Side-chain changes in a minibinder against the ribonuclease P protein

The binder covers a surface of the ribonuclease P protein component from Micrococcaceae where helices, strands and loops meet. Nonpolar side chains form one patch of this surface, with serines and many positively charged lysines and arginines around it.

Target sequence: MNLRSVMLPAANRLRASSEFSNTVRSGVRSGRRNLVLYALVEPSGVAEKTSLPSRVGFIVAKSVGNAVVRNLVKRRLRSLAASTVLQYPFGLRIVVRALPLAATSSWQELQNDYEAGFRASLSKIPETVFAEYREGANE

The binder is a helical protein of 88 residues that lies against the target mainly through its third helix.

Starting sequence: MSREELFEYLREAFLIFKRKAREGGDERAYRAFQYFLEALEEYRENPSEESKEDVYNDFLDAYVENFDDDLFELMERARKVMEEYLSQ

The predicted pose of the binder on its target:
Amino acid sequence: MNLRSVMLPAANRLRASSEFSNTVRSGVRSGRRNLVLYALVEPSGVAEKTSLPSRVGFIVAKSVGNAVVRNLVKRRLRSLAASTVLQYPFGLRIVVRALPLAATSSWQELQNDYEAGFRASLSKIPETVFAEYREGANE
Amino acid sequence: MSREELFEYLREAFLIFKRKAREGGDERAYRAFQYFLEALEEYRENPSEESKEDVYNDFLDAYVENFDDDLFELMERARKVMEEYLSQ
């Protein structure tokens, strides 16, 4: 499947402003040239072994550019996030905030920063937590 | 609250945030709050799905990176008012 053709499903979109705020304030922050990525693992009790779908939210503000530019950046980031939720279908909450440089960056530059930011954030989350969520998705 | 009251609440709240940022010398916060005020006025004058999305994005950009704990109650209420205003 081509990343450029994959759409981020509605169930995997972060929408509530309180969850954007919480993710940014409490999550692991990774700053790159084109974007800042924030990630956390959804809080759940032992009784909530049925993990929530991973969700990704995007902040692409006017500081990035005009409407045409912002729409392009949003589409690219959604495509990259679609791959993330396929690989990690449960338990993650991610916010991606585009920086002004994203306006003039190539697809590959944006992809490199997204992937590096995601891996840097993941490296700070205990592996046992991730393994639990990944295995919970399938049984 | 009426649509006009929601607009005025957001406008007044962000003017307070902007003033405090300027008094504290926080140019980045000042600029982010100003961007939101501009997006808010644009949406009021030229409502569209694009200008509505701009209000939401500029709110989040300003709010999440420039949260001021001294103004916690006003900032939290502004967030709720923003969601209500855009749900119209």
């Amino acid at each position: 499947m081509n990343l450029r053709s994959v759409m981020l499903p509605a169930a995997n979109r972060l929408r509530a402003s309180s969850e954007f705020s919480n993710t940014v304030r409490s999550g692991v922050r990774s700053g790159r040239r084109n974007l800042v990525l924030y990630a956390l693992v959804e809080p759940s009790g032992v009784a909530e072994k049925t993990s929530l779908p991973s969700r990704v939210g995007f902040i692409v503000a006017k500081s990035v550019g005009n409407a045409v530019v912002r729409n392009l950046v949003k589409r690219r980031l959604r495509s990259l996030a679609a791959s993330t939720v396929l690989q990690y279908p449960f338990g993650l909450r991610i916010v991606v905030r585009a920086l002004p440089l994203a306006a003039t960056s190539s697809w590959q530059e944006l992809q490199n920063d997204y992937e590096a930011g995601f891996r840097a954030s993941l490296s700070k989350i205990p592996e046992t937590v991730f393994a639990e969520y990944r295995e919970g998705a399938n049984e | 609250m009426s649509r006009e009251e929601l607009f005025e609440y957001l406008r007044e709240a962000f003017l307070i945030f902007k003033r405090k940022a300027r008094e504290g010398g926080d140019e980045r916060a000042y600029r982010a709050f100003q961007y939101f005020l501009e997006a808010l006025e644009e949406y009021r004058e030229n409502p569209s799905e694009e200008s509505k999305e701009d209000v939401y994005n500029d709110f989040l950009d300003a709010y999440v990176e420039n949260f001021d704990d001294d103004l916690f109650e006003l900032m939290e209420r502004a967030r709720k008012v923003m969601e209500e205003y855009l749900s119209q």

All structures and shifts in binding described here are computed by a model that evaluates predicted interfaces, and none is measured. Each variant is built on the running best, initially the starting design, and compared with it. Changes always refer to binder residues.

1. Asp58→Gln alters a third-helix residue that rests against target Lys62 and hydrogen-bonds to its backbone. The variant ranks about level with the starting design and is not kept. Gln58 preserves both interactions and also touches target Ala61, while small gains and losses occur elsewhere. The negative charge here appears dispensable when the backbone hydrogen bond survives.

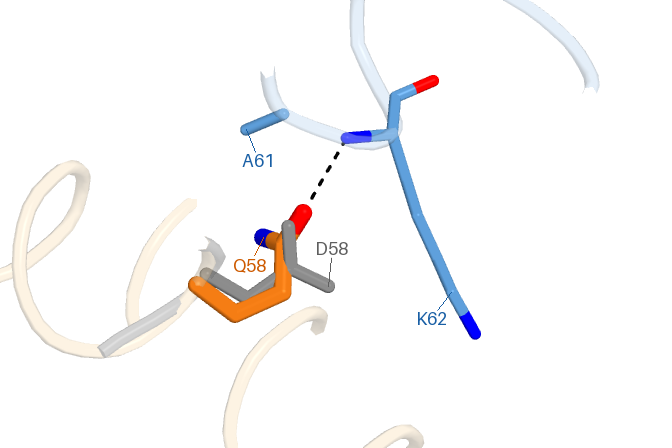
Asp58→Gln beside target Ala61 and Lys62, with the old side chain in gray, the new one in orange and target residues in blue. Only one of the repeated predictions is pictured each time, with dashes for its possible hydrogen bonds; some don't hold up in repeat predictions, and the text doesn't count them.

2. Tyr56→Phe removes the hydroxyl from a third-helix tyrosine that hydrogen-bonds to the backbone of target Arg15. Predicted affinity increases greatly, and the variant becomes the running best. Phe56 lies against target Ser17 and Phe20, and binder Tyr35, Tyr63 and Val64 gain contacts with target Lys62, Ser21 and Arg97, respectively. A ring with no hydroxyl to satisfy probably settles more easily against the nonpolar patch, outweighing the lost hydrogen bond.

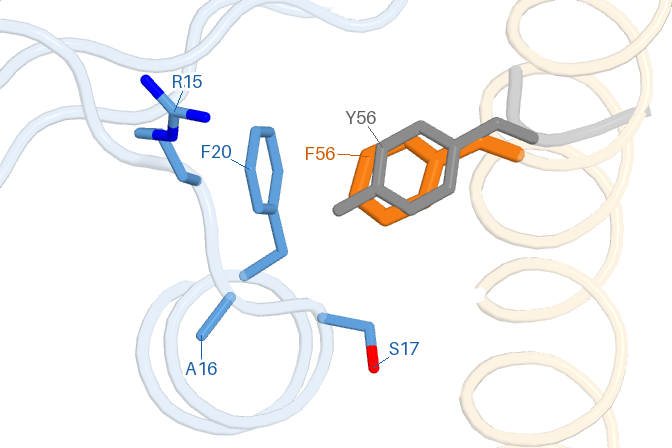
Tyr56→Phe with target Arg15, Ala16, Ser17 and Phe20.

3. Glu53→Asp shortens a third-helix side chain that forms a salt bridge with target Lys74. Predicted affinity is essentially unchanged, so Glu53 stays. Asp53 makes no persistent contact with the target. This suggests that the direct bridge matters little, although a negative charge nearby may still attract the basic surface.

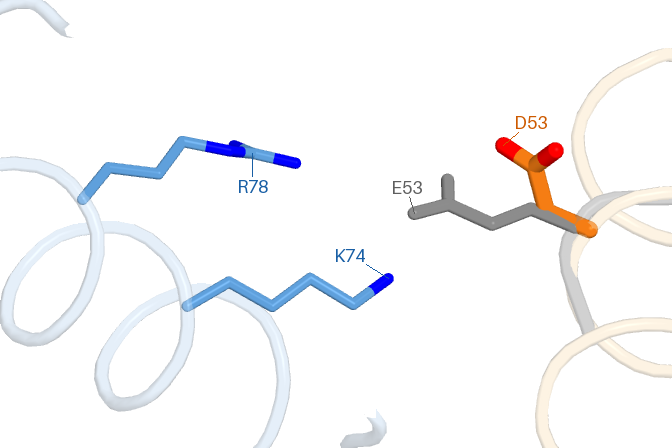
Glu53→Asp near target Lys74 and Arg78.

4. Val64→Asn puts an amide in place of a nonpolar third-helix residue that touches target Val24 and Arg97. The variant is predicted to bind more weakly and is set aside. Asn64 still meets Val24 and hydrogen-bonds to target Ser21, but it leaves Arg97, and binder Tyr63 loses its own contact with Ser21. The new bond probably does not repay the cost of stripping water from an amide at a site suited to hydrocarbon.

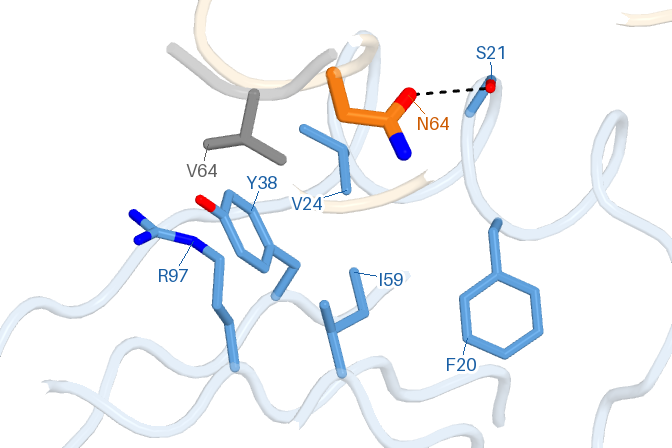
Val64→Asn among target residues including Ser21, Val24 and Arg97.

5. Leu60→Ala trims a third-helix side chain that sits on target Phe20 and Ile59. The calculation strongly disfavors the change, and Leu60 is retained. The model finds no reliable placement for this binder, so its contacts cannot be described. A methyl group is probably too small to cover the nonpolar patch at the centre of the interface.

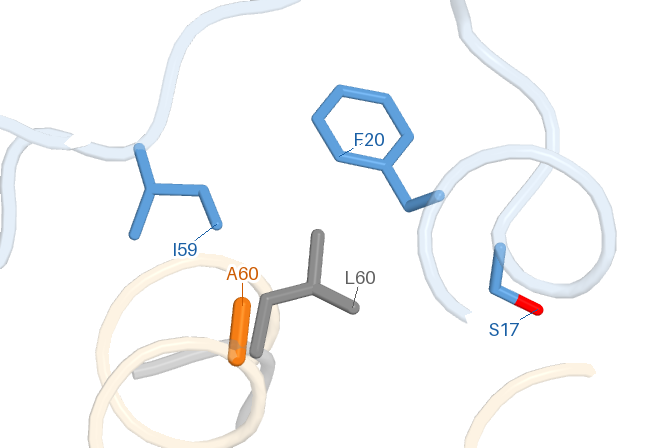
Leu60→Ala with target Ser17, Phe20 and Ile59.

6. Glu53→Gln/Glu76→Val removes two negative charges, the first paired with target Lys74 and the second, in the fourth helix, only grazing target Ser21. This variant ranks far lower than the running best and is dropped. Neither new residue holds a lasting contact with the target. Weaker overall attraction to the basic surface is a plausible cause, but the effects of the two changes cannot be separated.

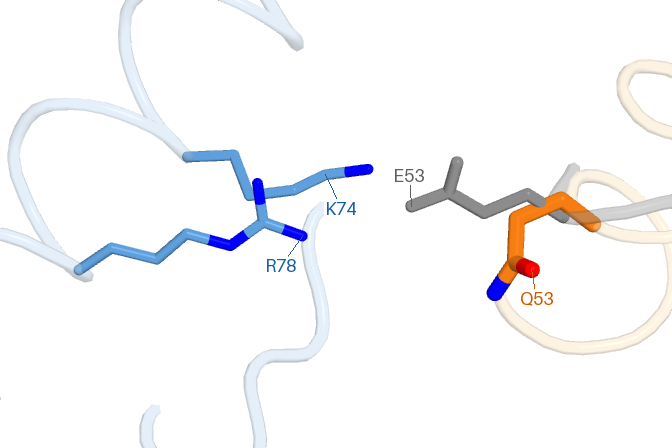
Glu53→Gln near target Lys74 and Arg78.

7. Phe56→Asn exchanges the ring lying against target Ser17 and Phe20 for a small polar group. Predicted affinity decreases sharply, and Phe56 remains. Asn56 only brushes Ser17 and no longer reaches Phe20. Taken with the earlier comparison against tyrosine, this suggests that the position needs both bulk and a nonpolar surface.

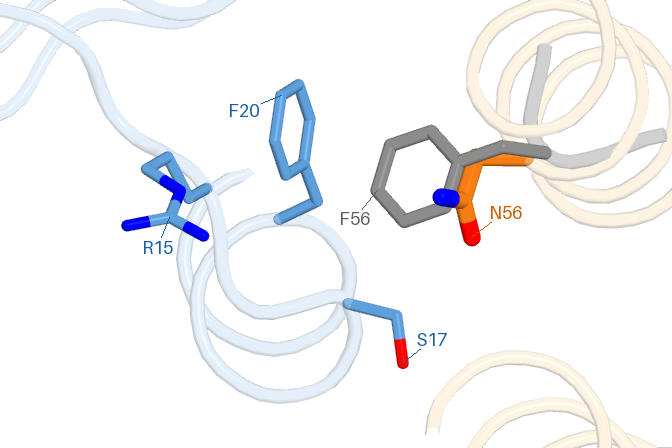
Phe56→Asn with target Arg15, Ser17 and Phe20.

8. Glu53→Tyr/Asp69→Gln replaces the salt-bridge partner of target Lys74 and a loop residue that has no stable target contact in the running best. The pair ranks lower and is not carried forward. Tyr53 leans on Lys74, Gln69 stays free of the target, and binder Asp58 gains a salt bridge to target Lys62. These contacts may fail to offset the loss of two negative charges, though neither change is tested alone.

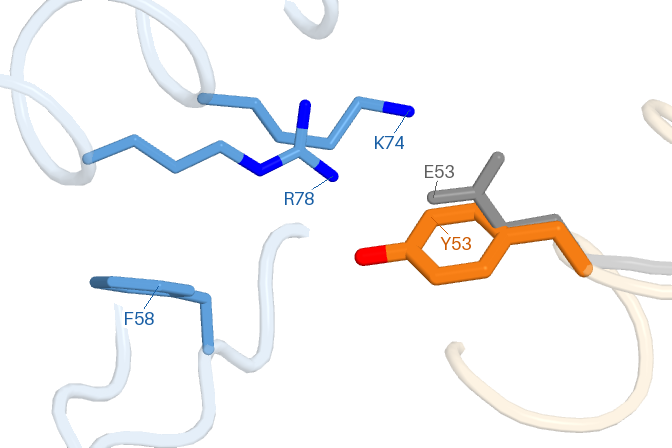
Glu53→Tyr with target Phe58, Lys74 and Arg78.

9. Asn57→Met/Asp61→Thr alters adjacent turns of the third helix. Asn57 touches target Val60 and Ala61 and hydrogen-bonds to the Val60 backbone, while Asp61 touches target Ala61 and pairs with target Arg97. Weaker binding is predicted, and both original residues stay. Met57 shifts to target Ile59, Thr61 keeps only the Ala61 contact, and binder Asp58 loses its hydrogen bond to the target backbone. The polar network along this target loop seems more valuable than the added nonpolar contact, although either change could be responsible.

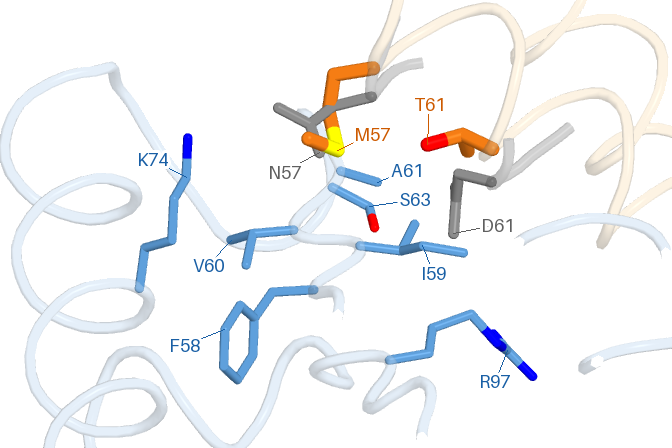
Asn57→Met/Asp61→Thr with target residues including Ile59, Val60, Ala61 and Arg97.

10. Leu60→Phe places an aromatic ring where leucine meets target Phe20 and Ile59. The variant is predicted to bind more tightly and becomes the running best. Phe60 keeps both partners and extends to target Ser17 and Ser21. Binder Asp61 gains a hydrogen bond to target Ser63 and binder Tyr63 reaches target Val24, while binder Glu83 loses part of its contact with Ser17. The progression from alanine through leucine to phenylalanine suggests that fuller coverage of this patch helps.

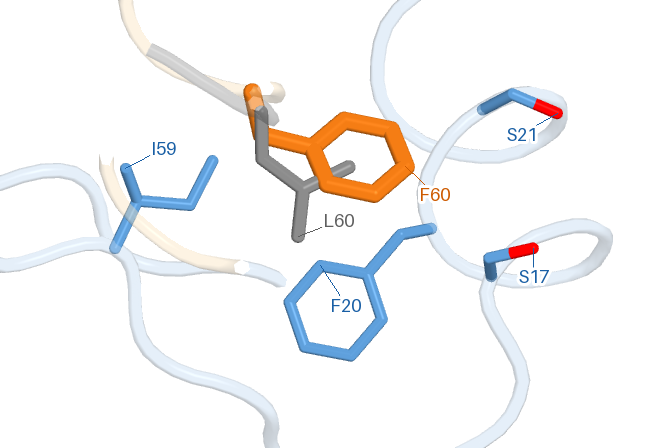
Leu60→Phe with target Ser17, Phe20, Ser21 and Ile59.

11. Val64→Ile adds one carbon to the side chain touching target Val24 and Arg97. The calculation has no clear preference, and the running best is unchanged. Ile64 contacts the same residues, so the site apparently accepts a slightly larger hydrocarbon without gaining much from it.

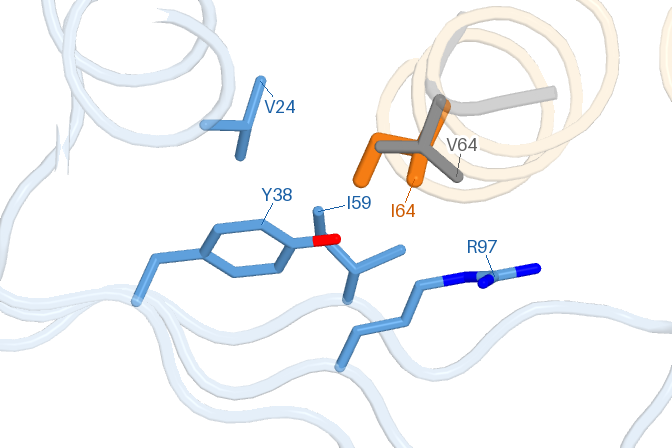
Val64→Ile with target Val24, Tyr38, Ile59 and Arg97.

12. Glu53→Asp is now made in the Phe60 design, where the glutamate lies against target Lys74 and forms salt bridges with both Lys74 and target Arg78. The variant ranks about the same, and Glu53 is kept. Asp53 bridges only to Lys74. Keeping the charge seems to be enough here, whatever the exact reach of the side chain.

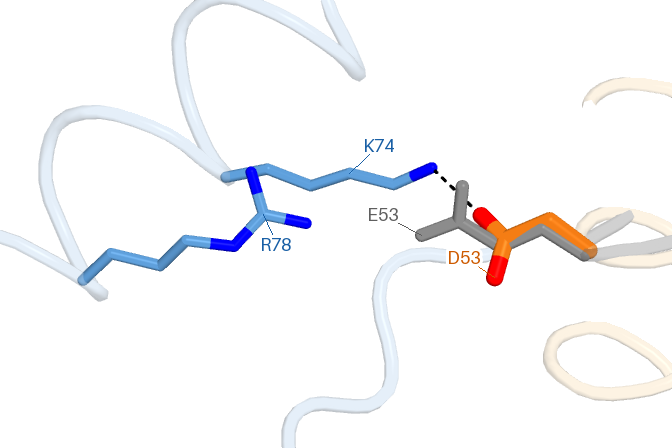
Glu53→Asp beside target Lys74 and Arg78.

13. Glu53→Arg/Glu65→Asp reverses the charge paired with target Lys74 and Arg78 and shortens a third-helix residue in marginal contact with target Arg97. This combination is predicted to bind much more weakly and is discarded. Asp65 forms a salt bridge with Arg97, but Arg53 brings a positive charge close to Lys74. Repulsion there is the likeliest explanation, although the paired changes leave it unproven.

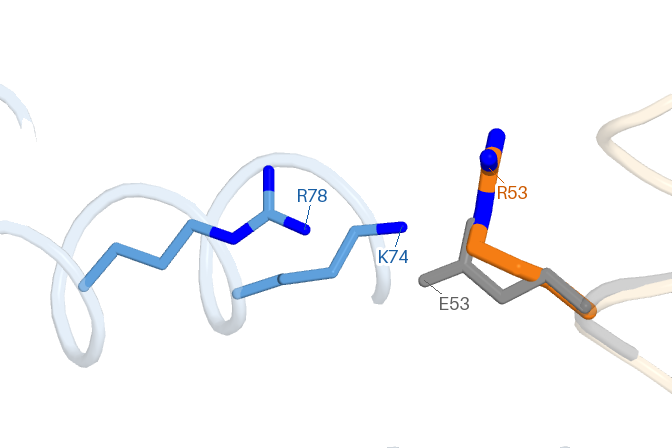
Glu53→Arg near target Lys74 and Arg78.

14. Ala39→Ser/Val64→Ile adds a hydroxyl to a second-helix residue that skims target Lys62 and enlarges the side chain on target Val24 and Arg97. The calculation favors the pair, and both changes enter the running best. Ser39 still only skims Lys62, and Ile64 has the same partners as valine. Because Val64→Ile alone is neutral, the gain appears to need Ser39, by itself or in combination, but the contacts do not explain it.

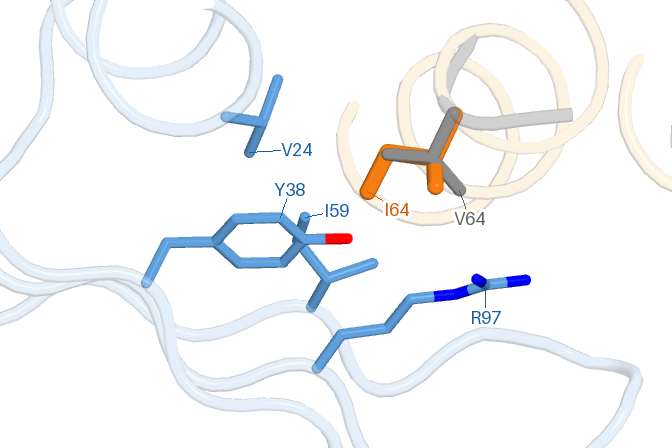
Val64→Ile among target Val24, Tyr38, Ile59 and Arg97.

15. Tyr35→Asp/Ile64→Asp substitutes acids for a second-helix ring resting on target Lys62 and Ser63 and for the hydrocarbon on target Val24 and Arg97. Predicted affinity falls steeply, and neither change is kept. Asp64 forms salt bridges with target Arg29 and Arg97 and a hydrogen bond with target Tyr38. However, Asp35 hardly reaches the target, and binder Glu65 loses its own bridge to Arg97. The new charge pairs probably cannot make up for lost packing and the cost of partly burying a carboxylate, though each change's share is unknown.

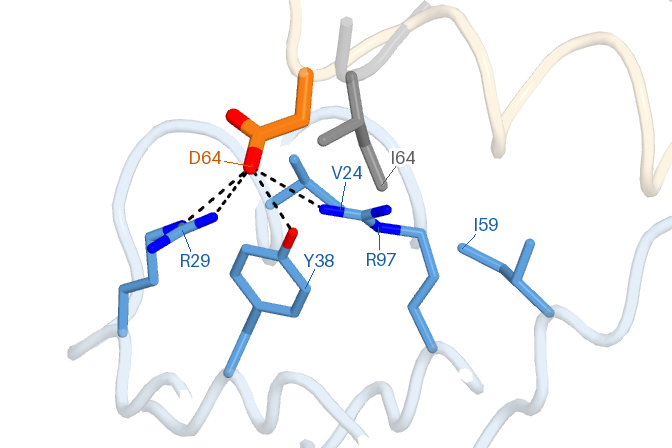
Ile64→Asp with target Val24, Arg29, Tyr38, Ile59 and Arg97.

16. Asp58→Arg puts a long, positive side chain at the position that touches target Lys62 and hydrogen-bonds to its backbone. The variant ranks far lower, so Asp58 stays. No dependable bound arrangement emerges from the model. Since neutral glutamine is tolerated in the starting design, the likely problem is that arginine repels Lys62, crowds the loop or cannot accept the backbone hydrogen bond.

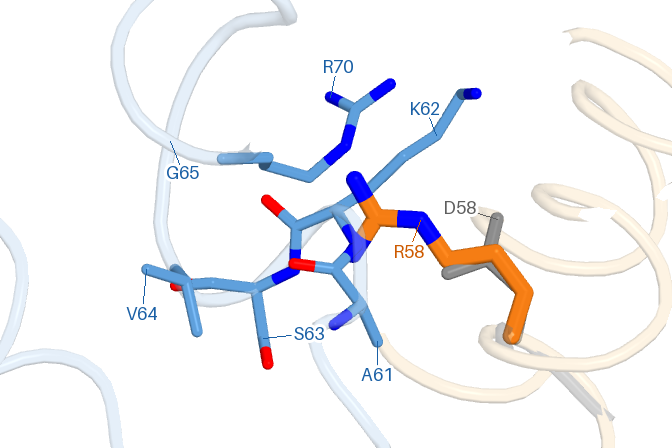
Asp58→Arg laid onto the earlier design's pose, near target residues including Ala61, Lys62, Ser63 and Arg70.

17. Phe72→Leu replaces a fourth-helix ring that lies along target Arg25. Predicted affinity holds about steady, and the running best keeps Phe72. Leu72 maintains the Arg25 contact, although binder Tyr63 loses touch with target Val24. A nonpolar side chain seems sufficient here, with no particular need for a ring.

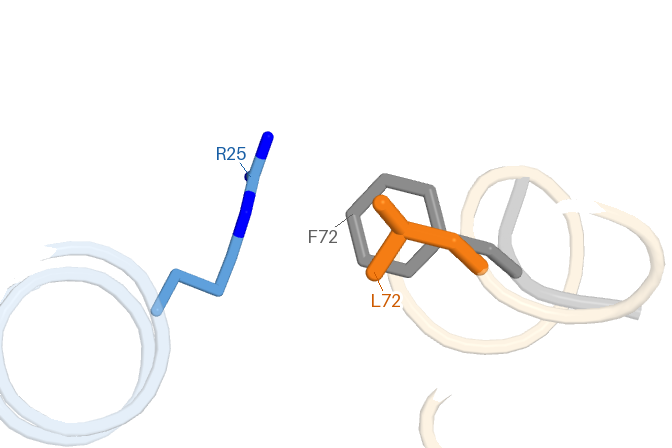
Phe72→Leu beside target Arg25.

18. Glu83→Ala truncates a fourth-helix residue that hydrogen-bonds to target Ser17. The change is neither favored nor disfavored by the calculation and is not adopted. Ala83 loses the bond and makes only glancing contact with Ser17. The bond probably adds little because water can satisfy both partners about as well.

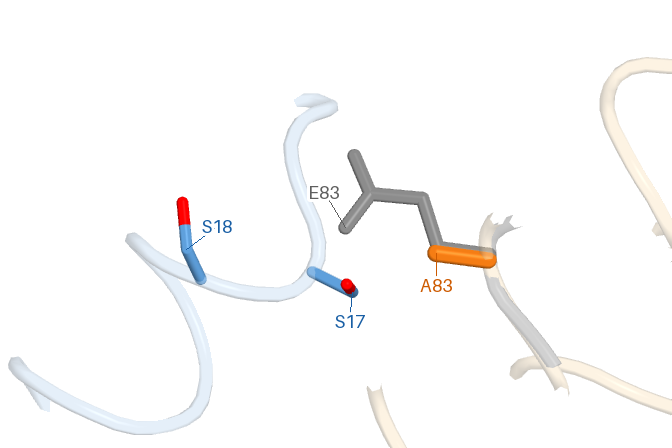
Glu83→Ala with target Ser17 and Ser18.

The best design overall is variant 14, which carries Ala39→Ser/Tyr56→Phe/Leu60→Phe/Val64→Ile. It ranks far higher than the starting design, and its interface is predicted with confidence.

Final sequence: MSREELFEYLREAFLIFKRKAREGGDERAYRAFQYFLESLEEYRENPSEESKEDVFNDFFDAYIENFDDDLFELMERARKVMEEYLSQ

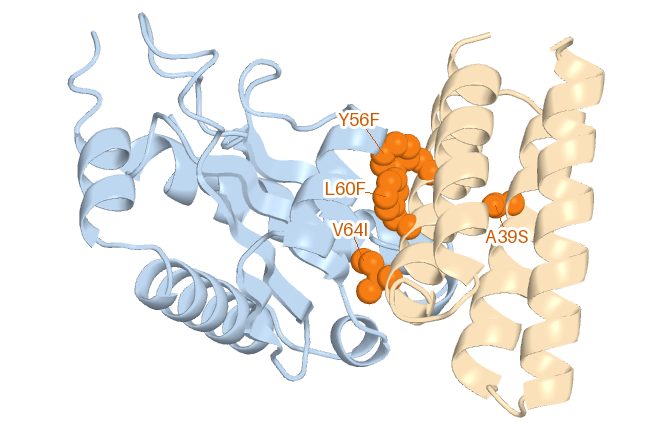
The whole final complex, with the target in pale blue, the binder in pale orange and the side chains that differ from the start as orange spheres.

The predictions favor a binder whose third helix presents a nonpolar ridge to target Phe20, Val24 and Ile59. Phenylalanine is the best residue tried at binder positions 56 and 60, and position 64 suits valine or isoleucine, with isoleucine favored when introduced together with Ser39. Binder Tyr35 and Tyr63 extend the packing, although neither is tested alone. Position 72 accepts leucine as well as phenylalanine, and position 83 can give up its hydrogen bond.

Around the ridge, the predictions favor polar groups matched to the target's loop backbone and basic side chains. Binder position 58 takes aspartate or glutamine to bond with the backbone of target Lys62. Evidence from paired changes also supports keeping binder Asn57 against the target Val60 backbone, binder Asp61 against target Arg97, and either acid at position 53 near target Lys74 and Arg78. The changes to avoid are small or polar residues on the ridge, even when they add hydrogen bonds or salt bridges, along with removal of several negative charges at once and positive side chains facing target Lys62 or Lys74.